# Designing a nanobody against CcmA

A histidine sits on a loop of our target, next to an aspartate and just past a strand. The target is the cell shape determination protein CcmA from an unclassified Chloroflexota, and the site around that histidine takes in several strands and an acidic helix.

Here is the target: MAIPQGSNVRADEIIETSIGSSVSMQGILKAEGNIRIDGLFEGKIETAGNVIVGRTGAVAADIVARNVLVAGKVKGNIQAHDRLEIIASGKVLGDIEAITLYIEEGGRHHGQTRMAGDEDADQFLLEGPR

And here is our starting nanobody: QVQLVESGGGLVQAGGSLRLSCAASGFDVEFYNMAWYRQAPGKEREWVAAIKAGDDSTKYADSVKGRFTISRDNAKNTVYLQMNSLKPEDTAVYYCYVRVFGRYWGQGTQVTVSA

In silico complex, binder last:
């Protein structure tokens, strides 16, 4: 599966943590770098970097990251500090929050959406309170 | 459960300095954008400063730029607001703010700047 055109996930970024398609894991994953998940993960994911849920990935977890790209399946809430992308193969069941949201034709989301930047506290893309 | 507890407020003369602390529990400050707001008597709550998760980039309201510095200490799970060159118009209750799948505010800490 290829990452579609228009993705803001940089192709040259180093993946610090990769969970392969034959892997099944449970727990709390905390990292500073980028994470790619192609297997089964249950629990909680928190990183300062990006998260890519590959086409074969199935994540039952809350995800907090800078950017999130979903090509596989996520059951849980996603808080992306910048951008959330759900490409054509991607499916998210749960509440999502991002500053920029991209859902490719075919991508699916069921849950509430909150666009960061509707509040003064989300000042990284907006000027101050006026 | 998410909690924010501010401290470090007090009475200070104009031109002085204070450092506010926001001790967080129920989440790791490293992974969430955090902000300070303030509310003066009879005025609406206004944004003061913010710090971004991960890379620690910062933004400030024009009225405090160059005088205030937001920072975080991940080991202590605490966010700070260093306030220098304080003016009487900085008098307000200062609130720490985070969004962790919901909005959370601290109880506030009073800063009073006398002429």
């Amino acid at each position: 599966m290829a990452i579609p055109q228009g993705s803001n996930v940089r192709a040259d970024e180093i993946i610090e943590t990769s969970i392969g398609s034959s892997v099944s894991m449970q727990g709390i994953l905390k990292a500073e770098g980028n994470i790619r998940i192609d297997g089964l993960f249950e629990g909680k994911i928190e990183t300062a970097g990006n998260v890519i849920v590959g086409r074969t990935g199935a994540v039952a977890a809350d995800i907090v990251a800078r950017n999130v790209l979903v090509a596989g399946k996520v059951k849980g809430n996603i808080q992306a500090h910048d951008r959330l992308e759900i490409i054509a193969s991607g499916k998210v069941l749960g509440d999502i929050e991002a500053i920029t949201l991209y859902i490719e034709e075919g991508g699916r989301h069921h849950g509430q959406t909150r666009m960061a930047g509707d509040e003064d506290a989300d000042q990284f893309l907006l000027e101050g309170p006026r | 459960q998410v909690q924010l507890v501010e401290s470090g407020g007090g009475l200070v003369q104009a031109g002085g300095s204070l450092r506010l602390s926001c001790a967080a529990s129920g989440f790791d400050v490293e992974f969430y954008n955090m902000a300070w707001y303030r509310q003066a008597p009879g005025k609406e709550r206004e944004w003061v400063a913010a710090i971004k998760a991960g890379d620690d980039s910062t933004k400030y309201a024009d009225s405090v730029k160059g005088r205030f510095t937001i920072s975080r200490d991940n080991a202590k799970n605490t966010v700070y607001l260093q306030m220098n060159s304080l003016k009487p118009e900085d008098t307000a209750v200062y609130y720490c703010y985070v969004r962790v799948f919901g909005r959370y505010w601290g109880q506030g800490t009073q800063v009073t700047v006398s002429a």

Numbering runs sequentially along each chain, not by an antibody scheme. Every structure and outcome here is a model's prediction, not a laboratory measurement. Each design edits the current lead, the best nanobody so far, in its binding loops (CDR1, CDR2 and CDR3) or wherever else an edit falls.

1. We begin with p.Phe31Ser in CDR1 and p.Arg99Asp in CDR3, and the design ranks lower than the start. Originally, Phe31 rests against the target's Lys30, Glu46 and Thr47, while Arg99 forms salt bridges with its Glu97 and Asp122. The variant cannot be placed reliably. Losing a ring and pointing an acid at other acids could both hurt, but we cannot separate them.

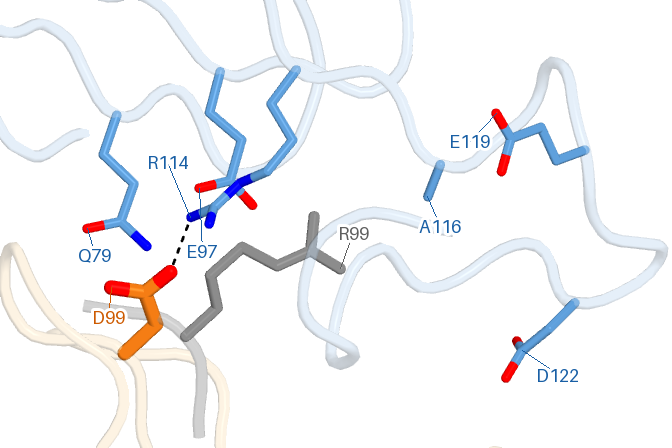
The edit p.Arg99Asp, with the old side chain gray, the new one orange, and target residues including Gln79, Glu97 and Asp122 blue. Here and below, any dashes link polar atoms that lie close in one sampled model; a bond that most other predictions lack is treated as absent in the text.

2. Together, p.Lys59Leu in CDR2 and p.Val100Leu in CDR3 are predicted to be harmful. Lys59 only grazes the target's Glu127, as Val100 does its Gln79, and the variant has no dependable pose. Such faint contacts do not explain the result.

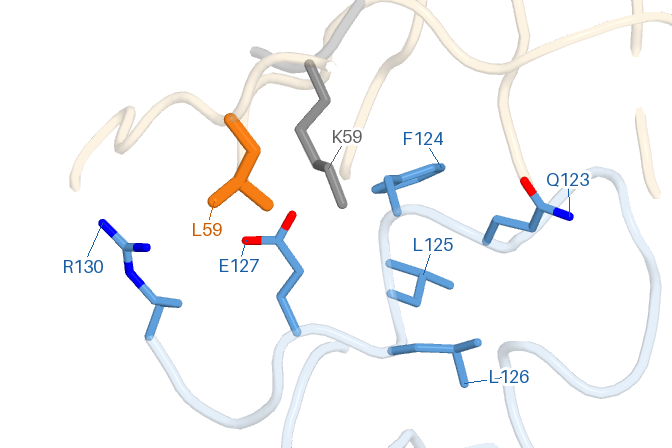
The edit p.Lys59Leu, with target residues Gln123 to Glu127 and Arg130.

3. With p.Arg99Gly alone, the nanobody is predicted to bind more weakly. Arg99 supplies its salt bridges and a backbone hydrogen bond to the target's Gln79; with glycine, no convincing complex emerges. The arginine itself therefore seems to matter, perhaps for its charge and reach, though glycine may also loosen the loop.

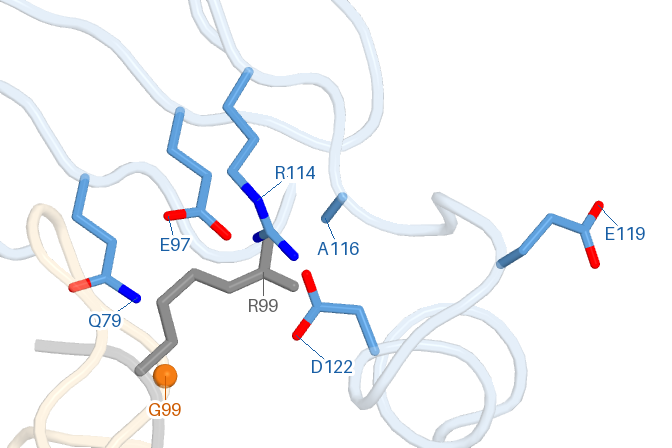
The edit p.Arg99Gly, with target residues including Gln79, Glu97 and Asp122.

4. Next come p.Tyr32Val in CDR1 and p.Arg99His, and this pair ranks lower. Tyr32 hydrogen-bonds to the target's Glu46 and leans on its Val64. Valine has no hydroxyl, and histidine is shorter than arginine and mostly uncharged. Either could be responsible, and the new pose is too uncertain to read.

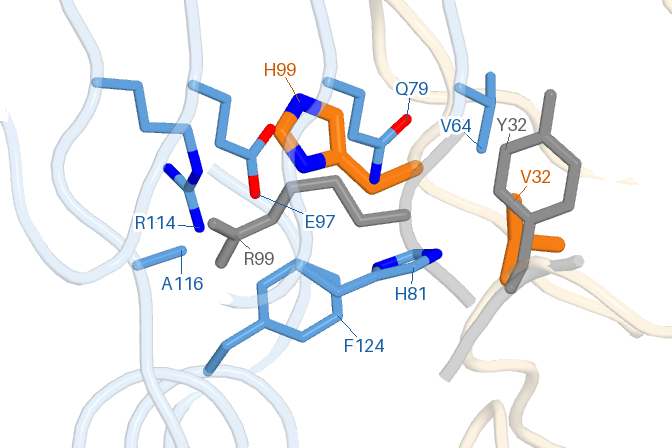
The edits p.Arg99His and p.Tyr32Val, with target residues including Val64, Gln79 and Glu97.

5. With p.Glu30Arg in CDR1 and p.Lys52Arg in CDR2, the design ranks far higher. The binder's Glu30 sits near the target's Glu32, acid beside acid, and Arg30 turns this into a salt bridge. Position 52 trades its bridge to the target's Asp82 for contact with the like-charged Arg66, while the binder's Arg103 gains a bridge to Asp120. The charge reversal looks the likelier cause, but neither edit is tested alone. Both go forward in the current lead.

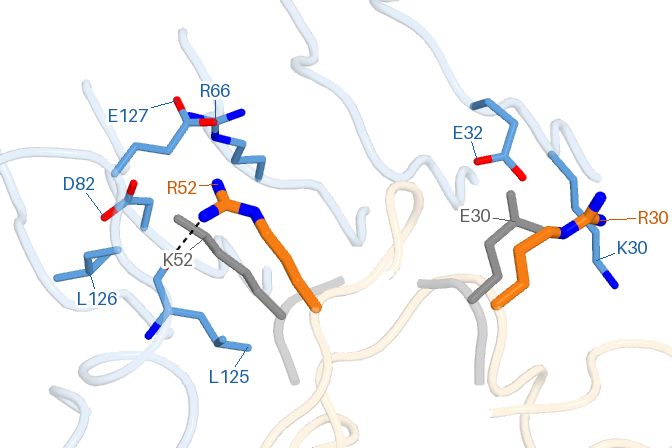
The edits p.Lys52Arg and p.Glu30Arg, with target residues including Glu32, Arg66 and Asp82.

6. Combining p.Phe31His with p.Arg52Val is predicted to be very harmful. His31 adds hydrogen bonds to the target's Glu32, Glu46 and Ala31 backbone, but loses the packing on Thr47. Val52 finds no lasting partner, the pose moves, and the binder's Arg103 loses its bridge to Asp120. The added hydrogen bonds apparently do not make up for the losses.

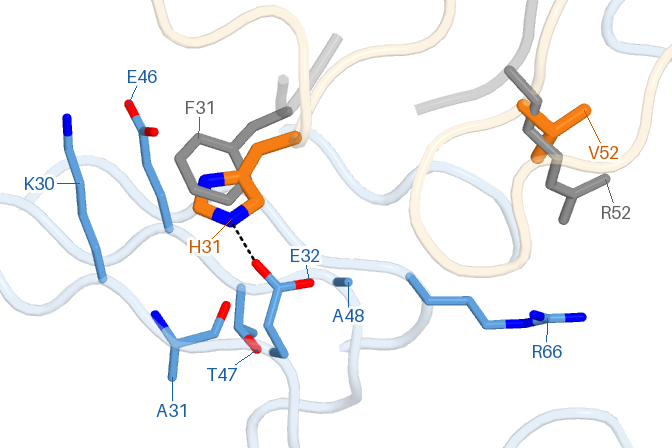
The edits p.Phe31His and p.Arg52Val, with target residues including Glu32, Glu46, Thr47 and Arg66.

7. The single edit p.Val100Tyr in CDR3 is predicted to be helpful. Where valine merely brushes the target's Gln79, tyrosine hydrogen-bonds to its Lys44, plausibly thanks to its length and polar tip. The binder's Tyr32, Ala53 and Phe101 also gain packing against the target's Glu46, His81 and Ile63, respectively. This becomes the current lead, and in it Arg52 pairs with the target's Asp82.

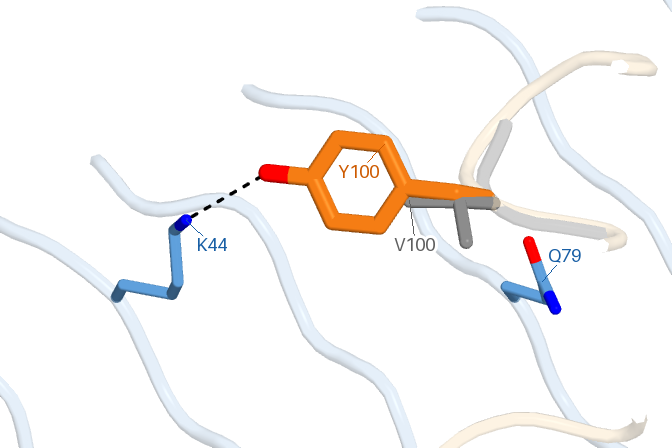
The edit p.Val100Tyr, with target residues Lys44 and Gln79.

8. In CDR1, p.Asn33Tyr is predicted to be harmless, ranking about level with the current lead. Asn33 lies against the target's His81, whereas tyrosine, in a shifted pose, only skims His81 and Asp118. The larger ring seems to add nothing, and Asn33 stays.

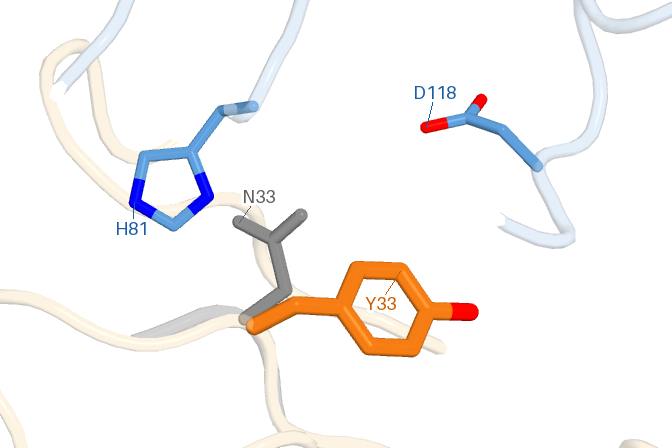
The edit p.Asn33Tyr, with target residues His81 and Asp118.

9. A design carrying p.Phe31Thr and, in CDR2, p.Ala50Ile ranks far lower. Ala50 has no stable target contact in the current lead, and the variant gives no trustworthy pose. Threonine may be too small to replace the ring, or isoleucine may crowd its neighbours.

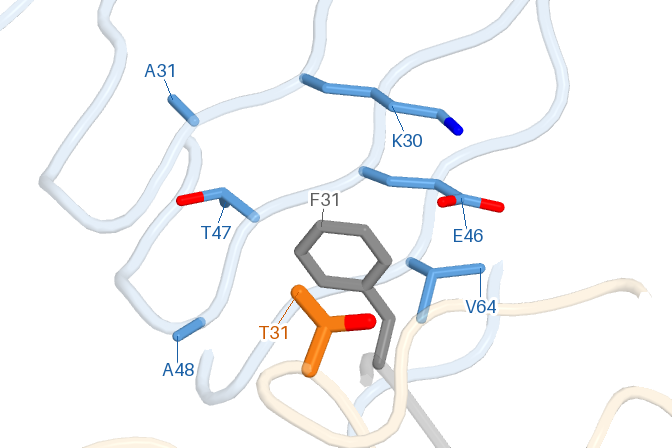
The edit p.Phe31Thr, with target residues including Lys30, Glu46 and Thr47.

10. With p.Phe31Asn and, in CDR3, p.Arg103Phe, the nanobody is predicted to bind much more weakly. Arg103 lies near the target's Arg114, so removing its charge might relieve some repulsion. Any relief seems outweighed, perhaps by the loss of Phe31's packing, but we have no reliable pose to check.

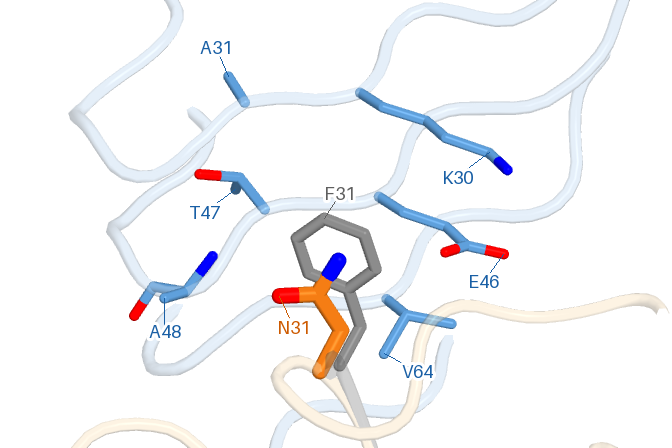
The edit p.Phe31Asn, with target residues including Lys30, Glu46 and Thr47.

11. On its own, p.Phe31Ile ranks lower. Isoleucine keeps the same target partners, Lys30, Glu46 and Thr47, and the backbone hydrogen bond to His81. Elsewhere some contacts appear, but the binder's Arg52, Ala53 and Tyr100 lose their links to Asp82, His81 and Lys44. We can infer that being hydrophobic is not enough, and that the flat ring may help seat the other loops.

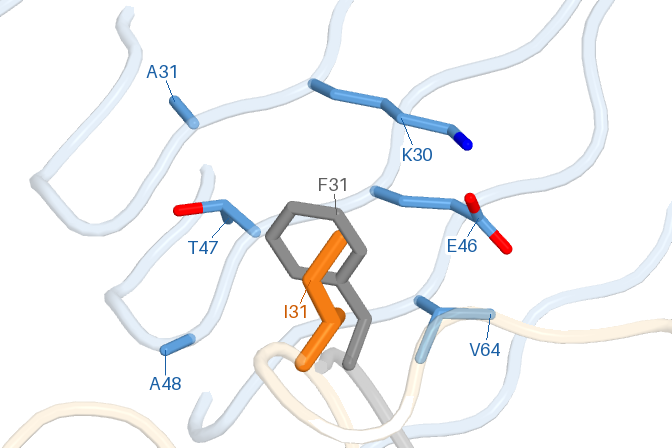
The edit p.Phe31Ile, with target residues including Lys30, Glu46 and Thr47.

12. The pair p.Phe31Lys and p.Arg99Tyr is predicted to be very harmful. Lysine would bring a positive charge toward the target's Lys30, and tyrosine cannot reproduce Arg99's salt bridge to its Glu97. Both explanations are conjecture, since the variant's placement is uncertain.

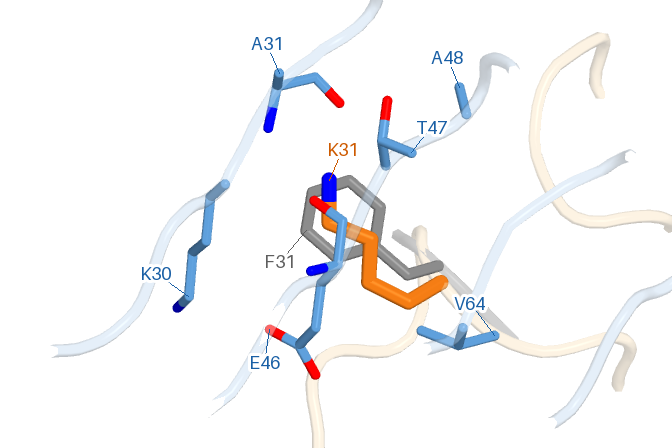
The edit p.Phe31Lys laid onto the earlier design's pose, with target residues including Lys30, Glu46 and Thr47.

13. In CDR2 we have p.Arg52Lys with p.Gly54Phe, and the design ranks lower. Gly54 hardly reaches the target's Ala48, while phenylalanine presses on Thr47, Ala48 and His81. The pose changes, however, and position 52 bridges to the target's Asp118 instead of Asp82. The added packing may come at the cost of a better overall fit.

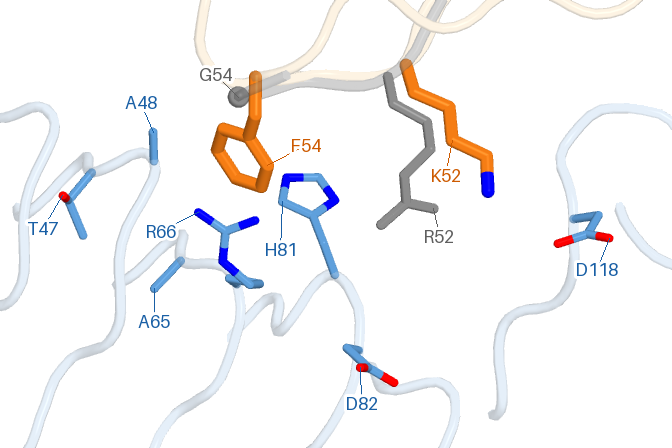
The edits p.Arg52Lys and p.Gly54Phe, with target residues including Ala48, His81, Asp82 and Asp118.

14. Pairing p.Phe31Tyr with p.Phe101Ile in CDR3 gives a design that ranks far lower. In an altered pose, Tyr31 hydrogen-bonds to the target's Ala31 backbone and exchanges packing on Lys30 for Ala48. Phe101 spans the target's Asp62, Ile63, Asn77, Ile78 and Gln79, but isoleucine retains only Asn77. That shrunken footprint is a plausible cause, though the tyrosine may contribute.

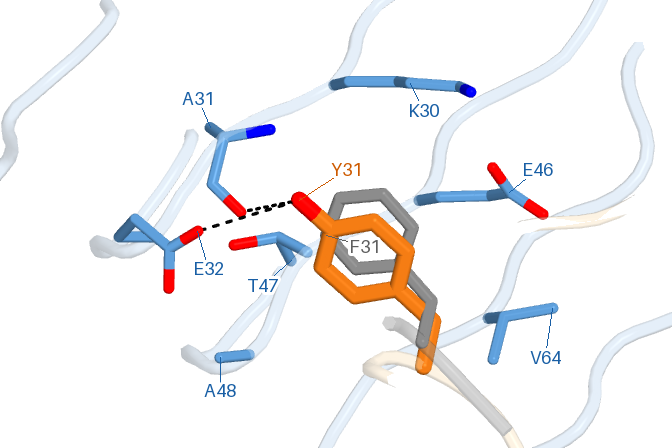
The edit p.Phe31Tyr, with target residues including Ala31, Glu46, Thr47 and Ala48.

15. With p.Ala53Pro in CDR2 and p.Tyr97Gly in CDR3, the nanobody is predicted to bind more tightly. Proline rests on the target's His81 as alanine does, and position 97 has no consistent target contact before or after. The pose adjusts, and the target's Glu97 switches partners from Arg99 to Arg103. Proline might stiffen its loop, or glycine make room, but the contacts do not settle it. Both edits enter the current lead.

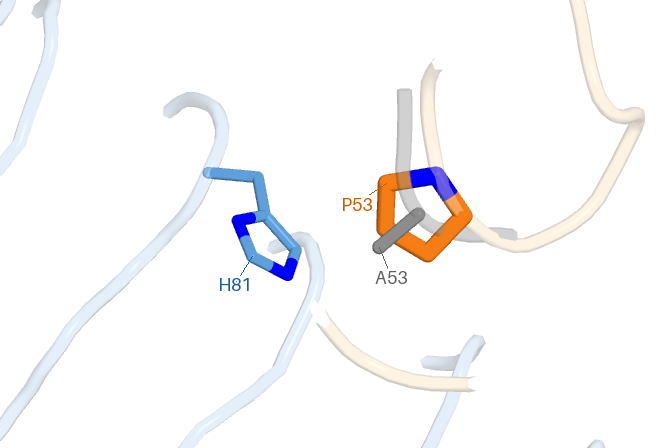
The edit p.Ala53Pro, with target residue His81.

16. The combination of p.Asn33Ile and, in CDR3, p.Gly102Tyr ranks lower. Asn33 now hydrogen-bonds to the target's His81, which isoleucine can only lean against. Tyr102 turns glycine's glancing contacts into nothing steady. As the binder shifts, the target's Glu97 returns from Arg103 to Arg99, and its Ile63 loses contact with Phe101. Either the missing hydrogen bond or the added bulk could explain the drop.

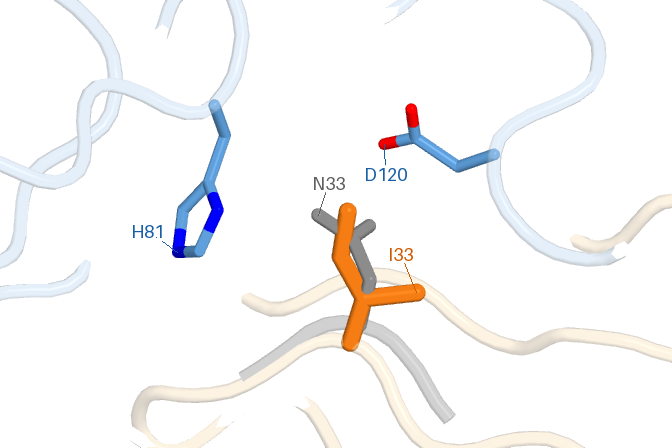
The edit p.Asn33Ile, with target residues His81 and Asp120.

The best overall is design 15, carrying p.Glu30Arg, p.Lys52Arg, p.Ala53Pro, p.Tyr97Gly and p.Val100Tyr. It ranks far higher than the start, and its interface is predicted with confidence.

Here is its sequence: QVQLVESGGGLVQAGGSLRLSCAASGFDVRFYNMAWYRQAPGKEREWVAAIRPGDDSTKYADSVKGRFTISRDNAKNTVYLQMNSLKPEDTAVYYCGVRYFGRYWGQGTQVTVSA

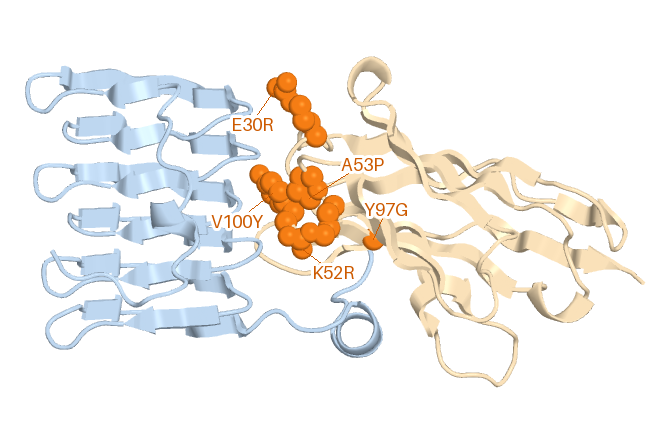
The whole final complex, with the target pale blue, the binder pale orange, and side chains that differ from the start as orange spheres.

So what does this target want? On the strands, the predictions favor aromatic binder residues: Phe31 against the target's Lys30, Glu46 and Thr47, and Phe101 across its Asp62, Ile63, Asn77 and Gln79. Tyrosines at 32 and 100 add hydrogen bonds to its Glu46 and Lys44. Around the target's His81, the favored arrangement is compact, with hydrogen bonds from Asn33 and the backbone of Phe31, and packing from Pro53.

The predictions also favor positive side chains facing the target's acids: Arg30 for Glu32, Arg52 for Asp82, Lys59 for Glu119, Arg99 for Asp122, and Arg103 for Glu97 and Asp122. The binder's framework residues Tyr37, Trp47 and Trp105 lie along the helix and tail, though no edit tests them.

The clearest things to avoid are trading Phe31 for isoleucine and Arg99 for glycine. Every other replacement at those positions also ranks lower, though always alongside another edit. And the predictions give no reason to add bulk at 33, 54 or 102, or to value a new contact without asking what happens to the rest of the interface.